# Designing a nanobody against a DUF2188 domain-containing protein

Target, a DUF2188 domain-containing protein from Actinomycetota: MSDTNTAKVAPRAHIRITYTGPVYPHWEIVGTYGEPELIEEFARRAYMRLMYVSLKDSQCRRNRERIKVDAENEGISLEWSPEEVERQPTA

Starting nanobody, numbered sequentially rather than by an antibody scheme: QVQLVESGGGLVQTGGSLRLSCAASGRTSDIIMSGWFRQAPGKEREFVSSINWRSGNTFYANSVKGRFTISRDNAKNTVYLQMNSLKAEDTAVYYCAAFVRLPGGSGEYRFTAYWGQGTQVTVSS

Modelled complex:
Amino acid sequence: MSDTNTAKVAPRAHIRITYTGPVYPHWEIVGTYGEPELIEEFARRAYMRLMYVSLKDSQCRRNRERIKVDAENEGISLEWSPEEVERQPTA
Amino acid sequence: QVQLVESGGGLVQTGGSLRLSCAASGRTSDIIMSGWFRQAPGKEREFVSSINWRSGNTFYANSVKGRFTISRDNAKNTVYLQMNSLKAEDTAVYYCAAFVRLPGGSGEYRFTAYWGQGTQVTVSS
Repeated sequence: MSDTNTAKVAPRAHIRITYTGPVYPHWEIVGTYGEPELIEEFARRAYMRLMYVSLKDSQCRRNRERIKVDAENEGISLEWSPEEVERQPTA
Repeated sequence: QVQLVESGGGLVQTGGSLRLSCAASGRTSDIIMSGWFRQAPGKEREFVSSINWRSGNTFYANSVKGRFTISRDNAKNTVYLQMNSLKAEDTAVYYCAAFVRLPGGSGEYRFTAYWGQGTQVTVSS
């Protein structure tokens, strides 16, 4: 069996999710290193969460939180490109 | 780059059937997953069904499970949505989407999605 399920070790993959423009859906997903099949399967599921939702803030935020939880559960290091700082300079 | 063309929409009576097609062209060997989504007037776009091109695994929204079937024809690079037992609530614009792997640089795997322009399905009594 694979040893990839050992707890608290180096990430099995690193994935960057980038906002790419105002046209719906607005995302690109890059696996920068790691297990190819894991990267592809995670990217597929993450994209389904990002593609399904109109850009209402609360639904988009909940879907992004789910993606973060999935990454943590699967041992994936997850990076979000500049979207998170766009309209939150002061609150 | 992948282009998607939906067809098969139209007017159908409650209880009827309709088959949607989504023909893909361009770099279709890069398609990982295809799916159908729909948007009714005044509502948000919602997931209907998807199929993984490698595994063949299919997924369905609860509202269509048992009535709709997604399938693909690899030779034609075409994904179908067979819609049976149609109800008024199925009235919507149906969009095809393809999740694709882009050619990546050294060691990277890049993914994005392409969408069709949609096809109208109207279910009347």

All structures and binding changes here are computed predictions, not measurements.

## Round 1

The binder's I32, in CDR1, touches target E40. Its F111, in CDR3, rests against target I29, I39, E40 and A43 and pairs its backbone with I29. Does I32→R/F111→K increase binding, decrease it or leave it unchanged?

Prediction: Greatly decreased.

No reliable complex emerges. Burying lysine among largely nonpolar neighbours is probably costly, though either mutation could be responsible.

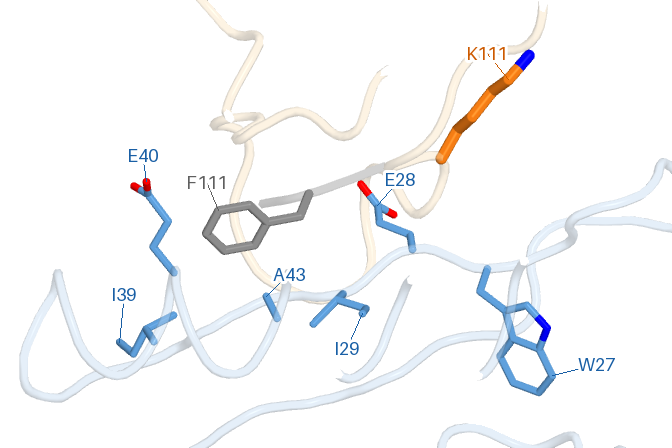
F111→K, laid onto the earlier design's pose near target I29, I39, E40 and A43, with the old side chain gray, the new one orange and target residues blue. Here and below, any dashes link polar atoms that lie close in one sampled model; some don't hold up in repeat predictions, and the text doesn't count them.

## Round 2

Binder M33, in CDR1, touches target R44 and M48. Binder Y109, in CDR3, lies against target P36 and I39 and shares a backbone hydrogen bond with G31. Is M33→I/Y109→V a stronger or weaker binder than its parent?

Prediction: A stronger binder.

I33 keeps methionine's partners, V109 keeps the backbone bond while settling against target G31, and binder R101 gains a salt bridge to target E40. Compact, branched side chains may fit more easily, but their contributions cannot be separated. This becomes the parent sequence.

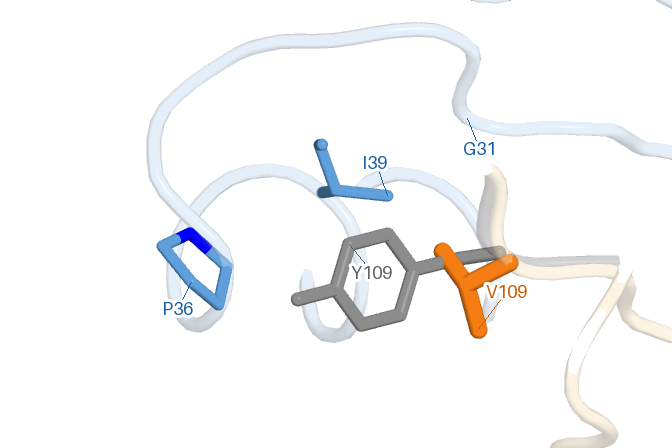
Y109→V beside target G31, P36 and I39.

## Round 3

Binder R54, in CDR2, and R110, in CDR3, form salt bridges with target E40 and E28, respectively. Where does R54→Y/R110→F belong: stronger binder, weaker binder or no change?

Prediction: Much weaker binder.

The variant has no dependable placement on the target. Neither aromatic ring can replace a salt bridge, which may explain the combined loss.

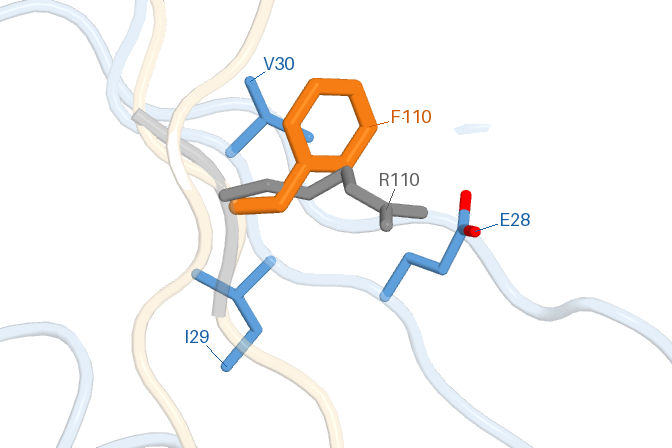
R110→F beside target E28, I29 and V30.

## Round 4

Binder I32 still touches target E40. What's the binding verdict on I32→Y?

Prediction: Unfavorable, with weaker binding.

Tyrosine keeps that contact, but binder F99 loses target A43 and binder V109 no longer nestles against target G31. The larger ring may nudge the binder out of position.

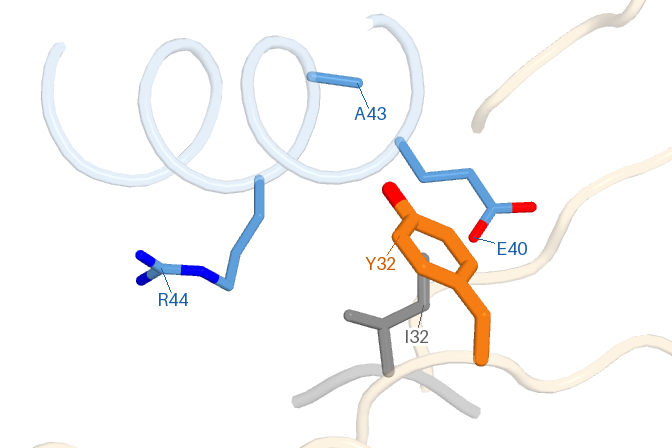
I32→Y near target E40, A43 and R44.

## Round 5

Binder F99, in CDR3, sits against A43, R44 and Y47 of the target helix. What does F99→E do to the interaction?

Prediction: It loosens the interaction severely.

No credible bound arrangement remains. Despite the nearby target arginine, this site seems to need a nonpolar ring, and glutamate would be costly to strip of water.

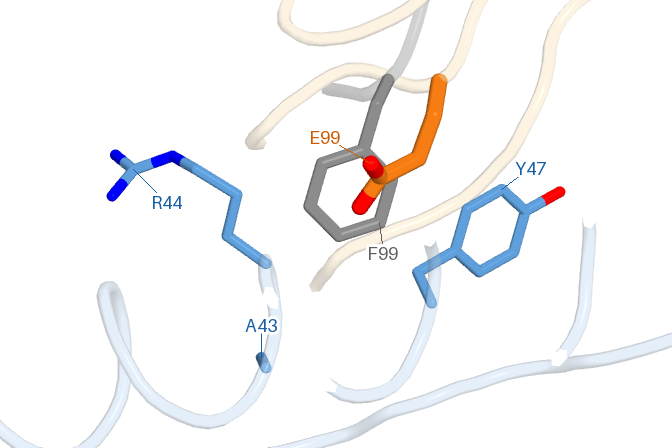
F99→E beside target A43, R44 and Y47.

## Round 6

Binder V109 touches target G31 and bonds to its backbone. Is binding increased, decreased or unchanged by V109→R?

Prediction: Decreased.

Arginine keeps the backbone bond and reaches target P36 and I39, while binder E108 loses its salt bridge to target R16 and its contact with T32. Charge probably suits the nonpolar proline and isoleucine poorly.

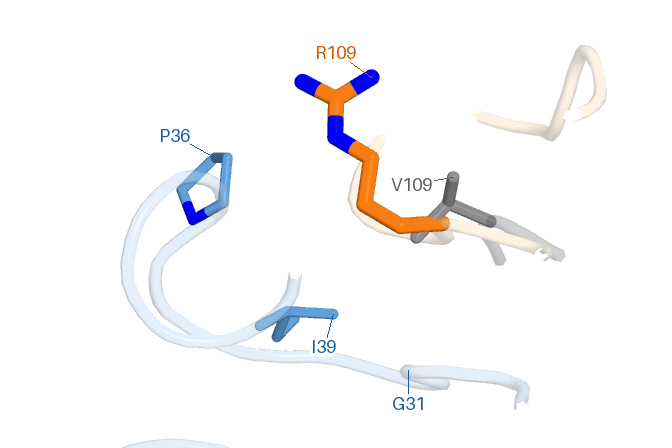
V109→R beside target G31, P36 and I39.

## Round 7

Binder I32 has target E40 as its partner. Which better describes I32→L, a stronger binder than the parent or a weaker one?

Prediction: A stronger binder.

L32 touches both target E40 and R44, and its backbone hydrogen-bonds to R44. Binder N52 also bonds to that arginine, although binder R54 now brings a like charge close. Moving the side chain's branch point apparently improves the fit. This becomes the parent sequence.

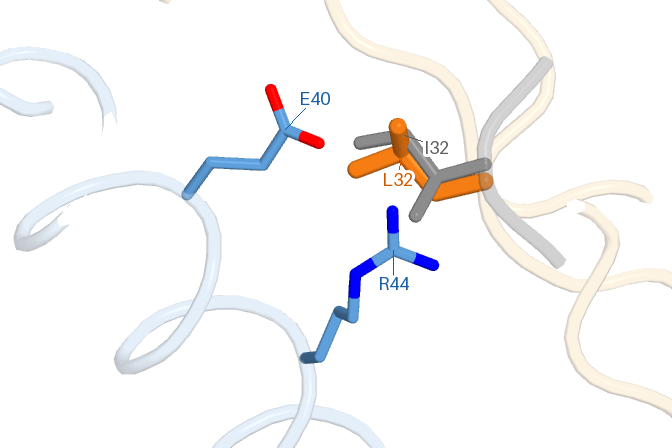
I32→L beside target E40 and R44.

## Round 8

Binder F99 now contacts target A43 and Y47, while binder F111 covers target I29, I39, E40 and A43. Sort F99→V/F111→S into a bin: stronger, weaker or no change.

Prediction: Much weaker binder.

The model cannot settle on a complex. Shrinking both rings probably leaves the centre of the interface unfilled.

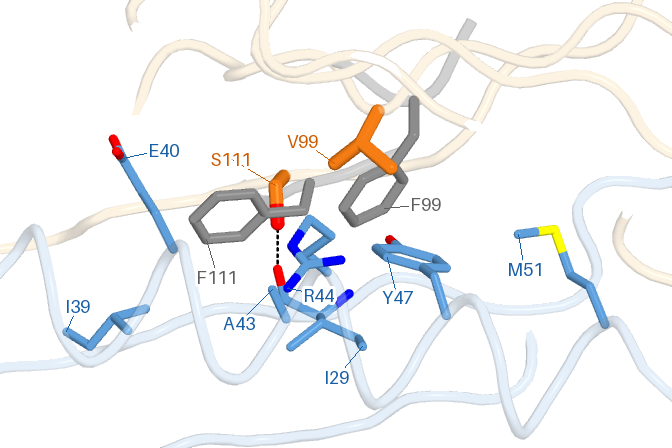
F99→V/F111→S near target I29, I39, A43 and Y47.

## Round 9

Binder F111 bridges the target's strand, at I29, and its helix, at I39, E40 and A43. What's the verdict on F111→L?

Prediction: Very unfavorable, with much weaker binding.

Leucine keeps the contact and backbone bond with target I29 but loses the helix. Binder L32 also loses its bond to target R44, and binder I33 its contact with target M48. Being hydrophobic is apparently insufficient without phenylalanine's reach and shape.

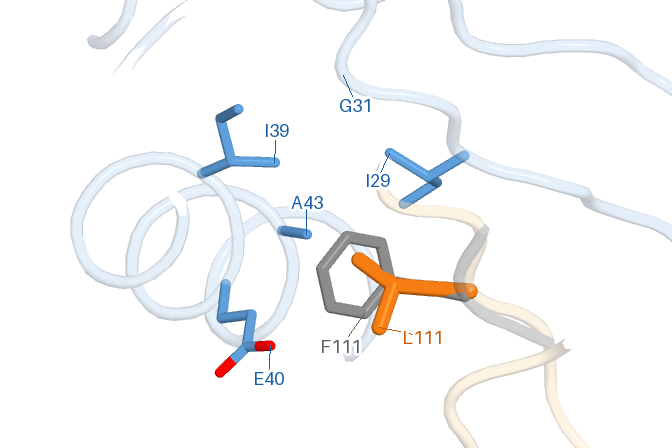
F111→L near target I29, I39, E40 and A43.

## Round 10

Binder V109 remains against target G31, backbone bonded to backbone. How does V109→E affect the interaction?

Prediction: It loosens the interaction.

Glutamate keeps the backbone bond and touches target I39, but the binder's links from E44, N52 and E108 to target S54, R44 and R16, respectively, disappear. With both charges disfavored, this position seems to prefer a nonpolar residue.

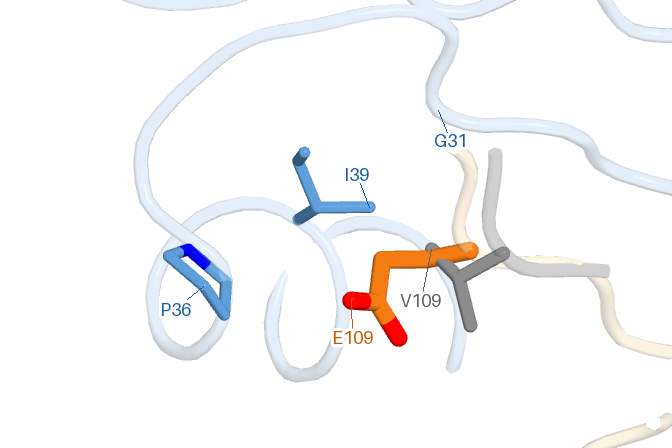
V109→E beside target G31, P36 and I39.

## Round 11

Binder F99 and F111 share target A43, with F99 extending to target Y47 and F111 to I29, I39 and E40. Classify binding after F99→S/F111→W as increased, decreased or unchanged.

Prediction: Greatly decreased.

No trustworthy binding mode appears. Serine may leave a gap and tryptophan may crowd its site, but this pairing tests neither alone.

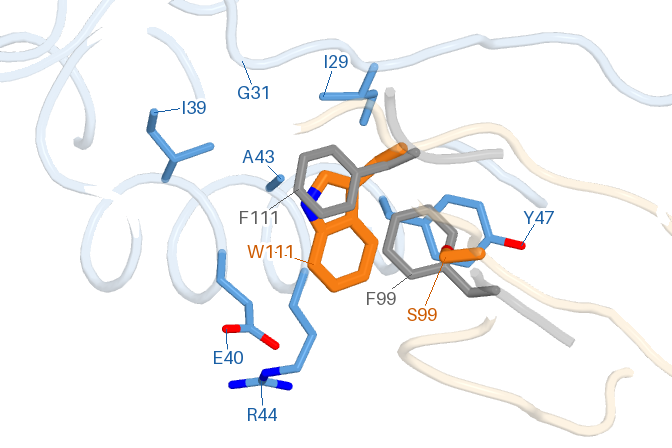
F99→S/F111→W near target I29, I39, A43 and Y47.

## Round 12

Binder N52, in CDR2, hydrogen-bonds to target R44. Binder A113, in CDR3, only grazes target P25 and Y47. Is N52→S/A113→D stronger or weaker than the parent?

Prediction: A stronger binder.

S52 gives up the bond to R44. D113, however, hydrogen-bonds to target H26, Y47 and the W27 backbone, using both its side chain and its own backbone. Binder F99 also reaches target I29, and binder V109 reaches target P36 and I39. The polar network plausibly drives the gain, although the mutations arrive together. This becomes the parent sequence.

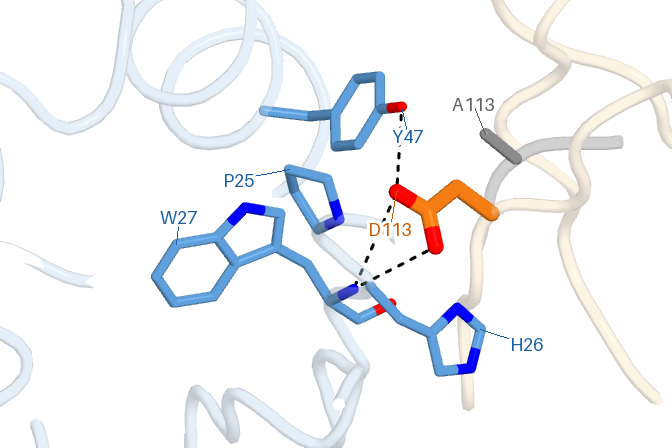
A113→D beside target P25, H26, W27 and Y47.

## Round 13

Binder F99 now lies against target I29, A43 and Y47. Which bin fits F99→Y: stronger, weaker or no change?

Prediction: Weaker binder.

Tyrosine retains only target Y47. Its added hydroxyl probably finds neither room nor a partner, displacing the ring.

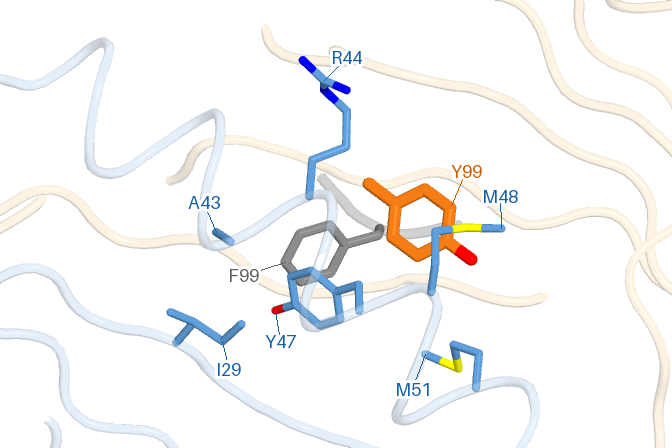
F99→Y near target I29, A43 and Y47.

## Round 14

Binder D113 hydrogen-bonds to target H26, W27 and Y47. What's the binding verdict on D113→L?

Prediction: Very unfavorable, with much weaker binding.

Leucine touches target Y47 but loses the whole network, backbone bonds included, and binder F99 slips off target I29. Changing this position alone supports the inference that aspartate anchors this end of CDR3.

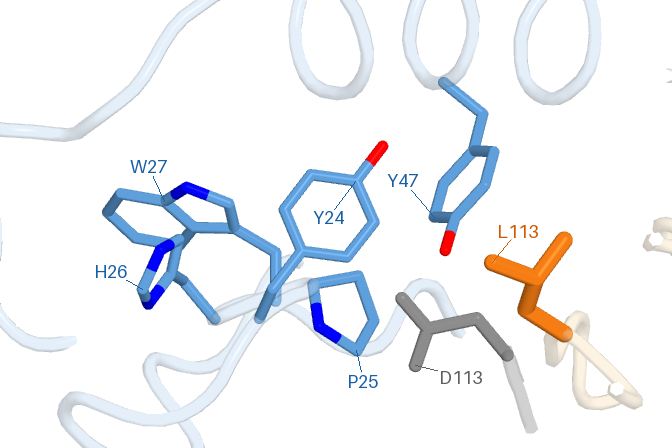
D113→L near target H26, W27 and Y47.

## Round 15

In CDR3, binder G107 brushes target G31, T32 and Y33, while binder R110 forms a salt bridge with target E28 and touches V30. What does G107→A/R110→Y do to the interaction?

Prediction: Nothing notable; the interaction holds.

A107 stays peripheral, and Y110 keeps target V30 without the salt bridge. That bridge therefore looks dispensable here, casting suspicion on R54→Y in round 3, although the parent and the aromatic residue differ. The parent sequence stays.

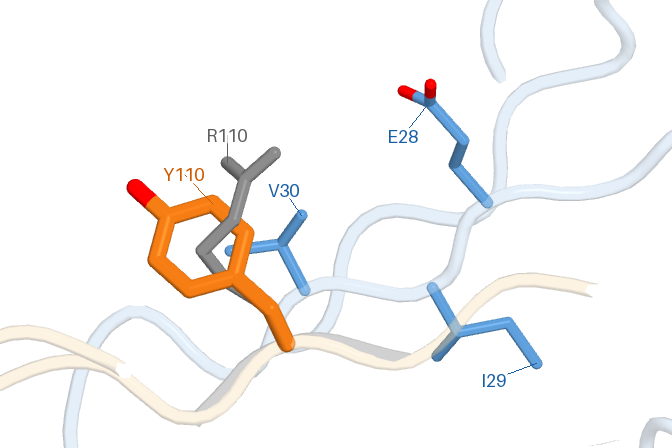
R110→Y beside target E28, I29 and V30.

## Round 16

Binder G35, in CDR1, makes only slight contact with target M51. Does G35→D increase binding, decrease it or leave it unchanged?

Prediction: Essentially unchanged.

D35 touches and hydrogen-bonds to target Y47, while binder D113 loses those same interactions. The aspartates seem to trade a partner with no net benefit, and the parent sequence stays.

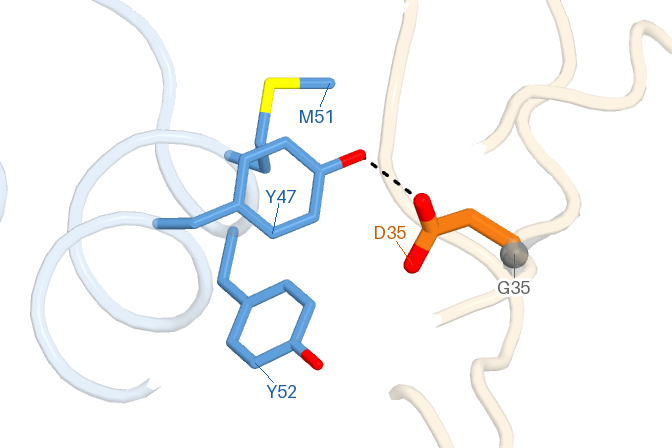
G35→D near target Y47, M51 and Y52.

## The resulting design

The best design comes from round 12 and carries I32→L/M33→I/N52→S/Y109→V/A113→D. Its interface is modelled with confidence, and it is predicted to bind far better than the starting nanobody.

Final sequence: QVQLVESGGGLVQTGGSLRLSCAASGRTSDILISGWFRQAPGKEREFVSSISWRSGNTFYANSVKGRFTISRDNAKNTVYLQMNSLKAEDTAVYYCAAFVRLPGGSGEVRFTDYWGQGTQVTVSS

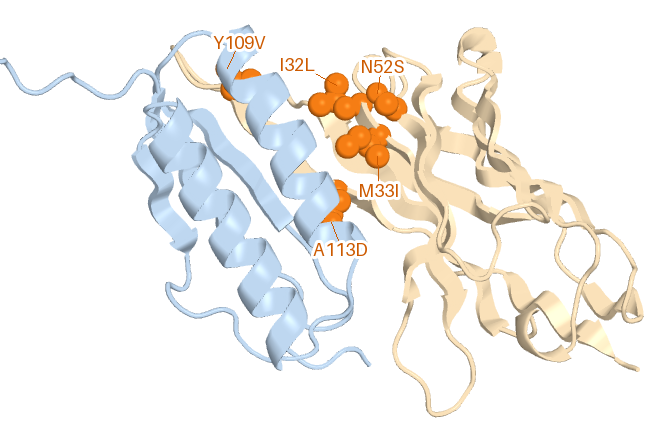
The whole final complex, with the target pale blue, the binder pale orange and side chains that differ from the start as orange spheres.

## What this target wants from a binder

The predictions favor a CDR3 that pairs its backbone with the target's strand at W27, I29 and G31, and sets phenylalanines at binder positions 99 and 111 between that strand and the helix. Aspartate is favored at binder position 113, facing target H26, W27 and Y47.

Around this core, they favor leucine at binder position 32 and uncharged valine at 109. Binder I33 and the framework's F37 and F47 cover the target helix around M48, M51 and Y52, while binder R101 pairs with target E40, though none of these is tested alone. Binder positions 107 and 110 appear more tolerant.

The predictions argue against replacing either central phenylalanine, even conservatively, and against tyrosine at binder position 32, charge at 109 or leucine at 113. A new hydrogen bond is expected to add little if it merely takes over an existing partner.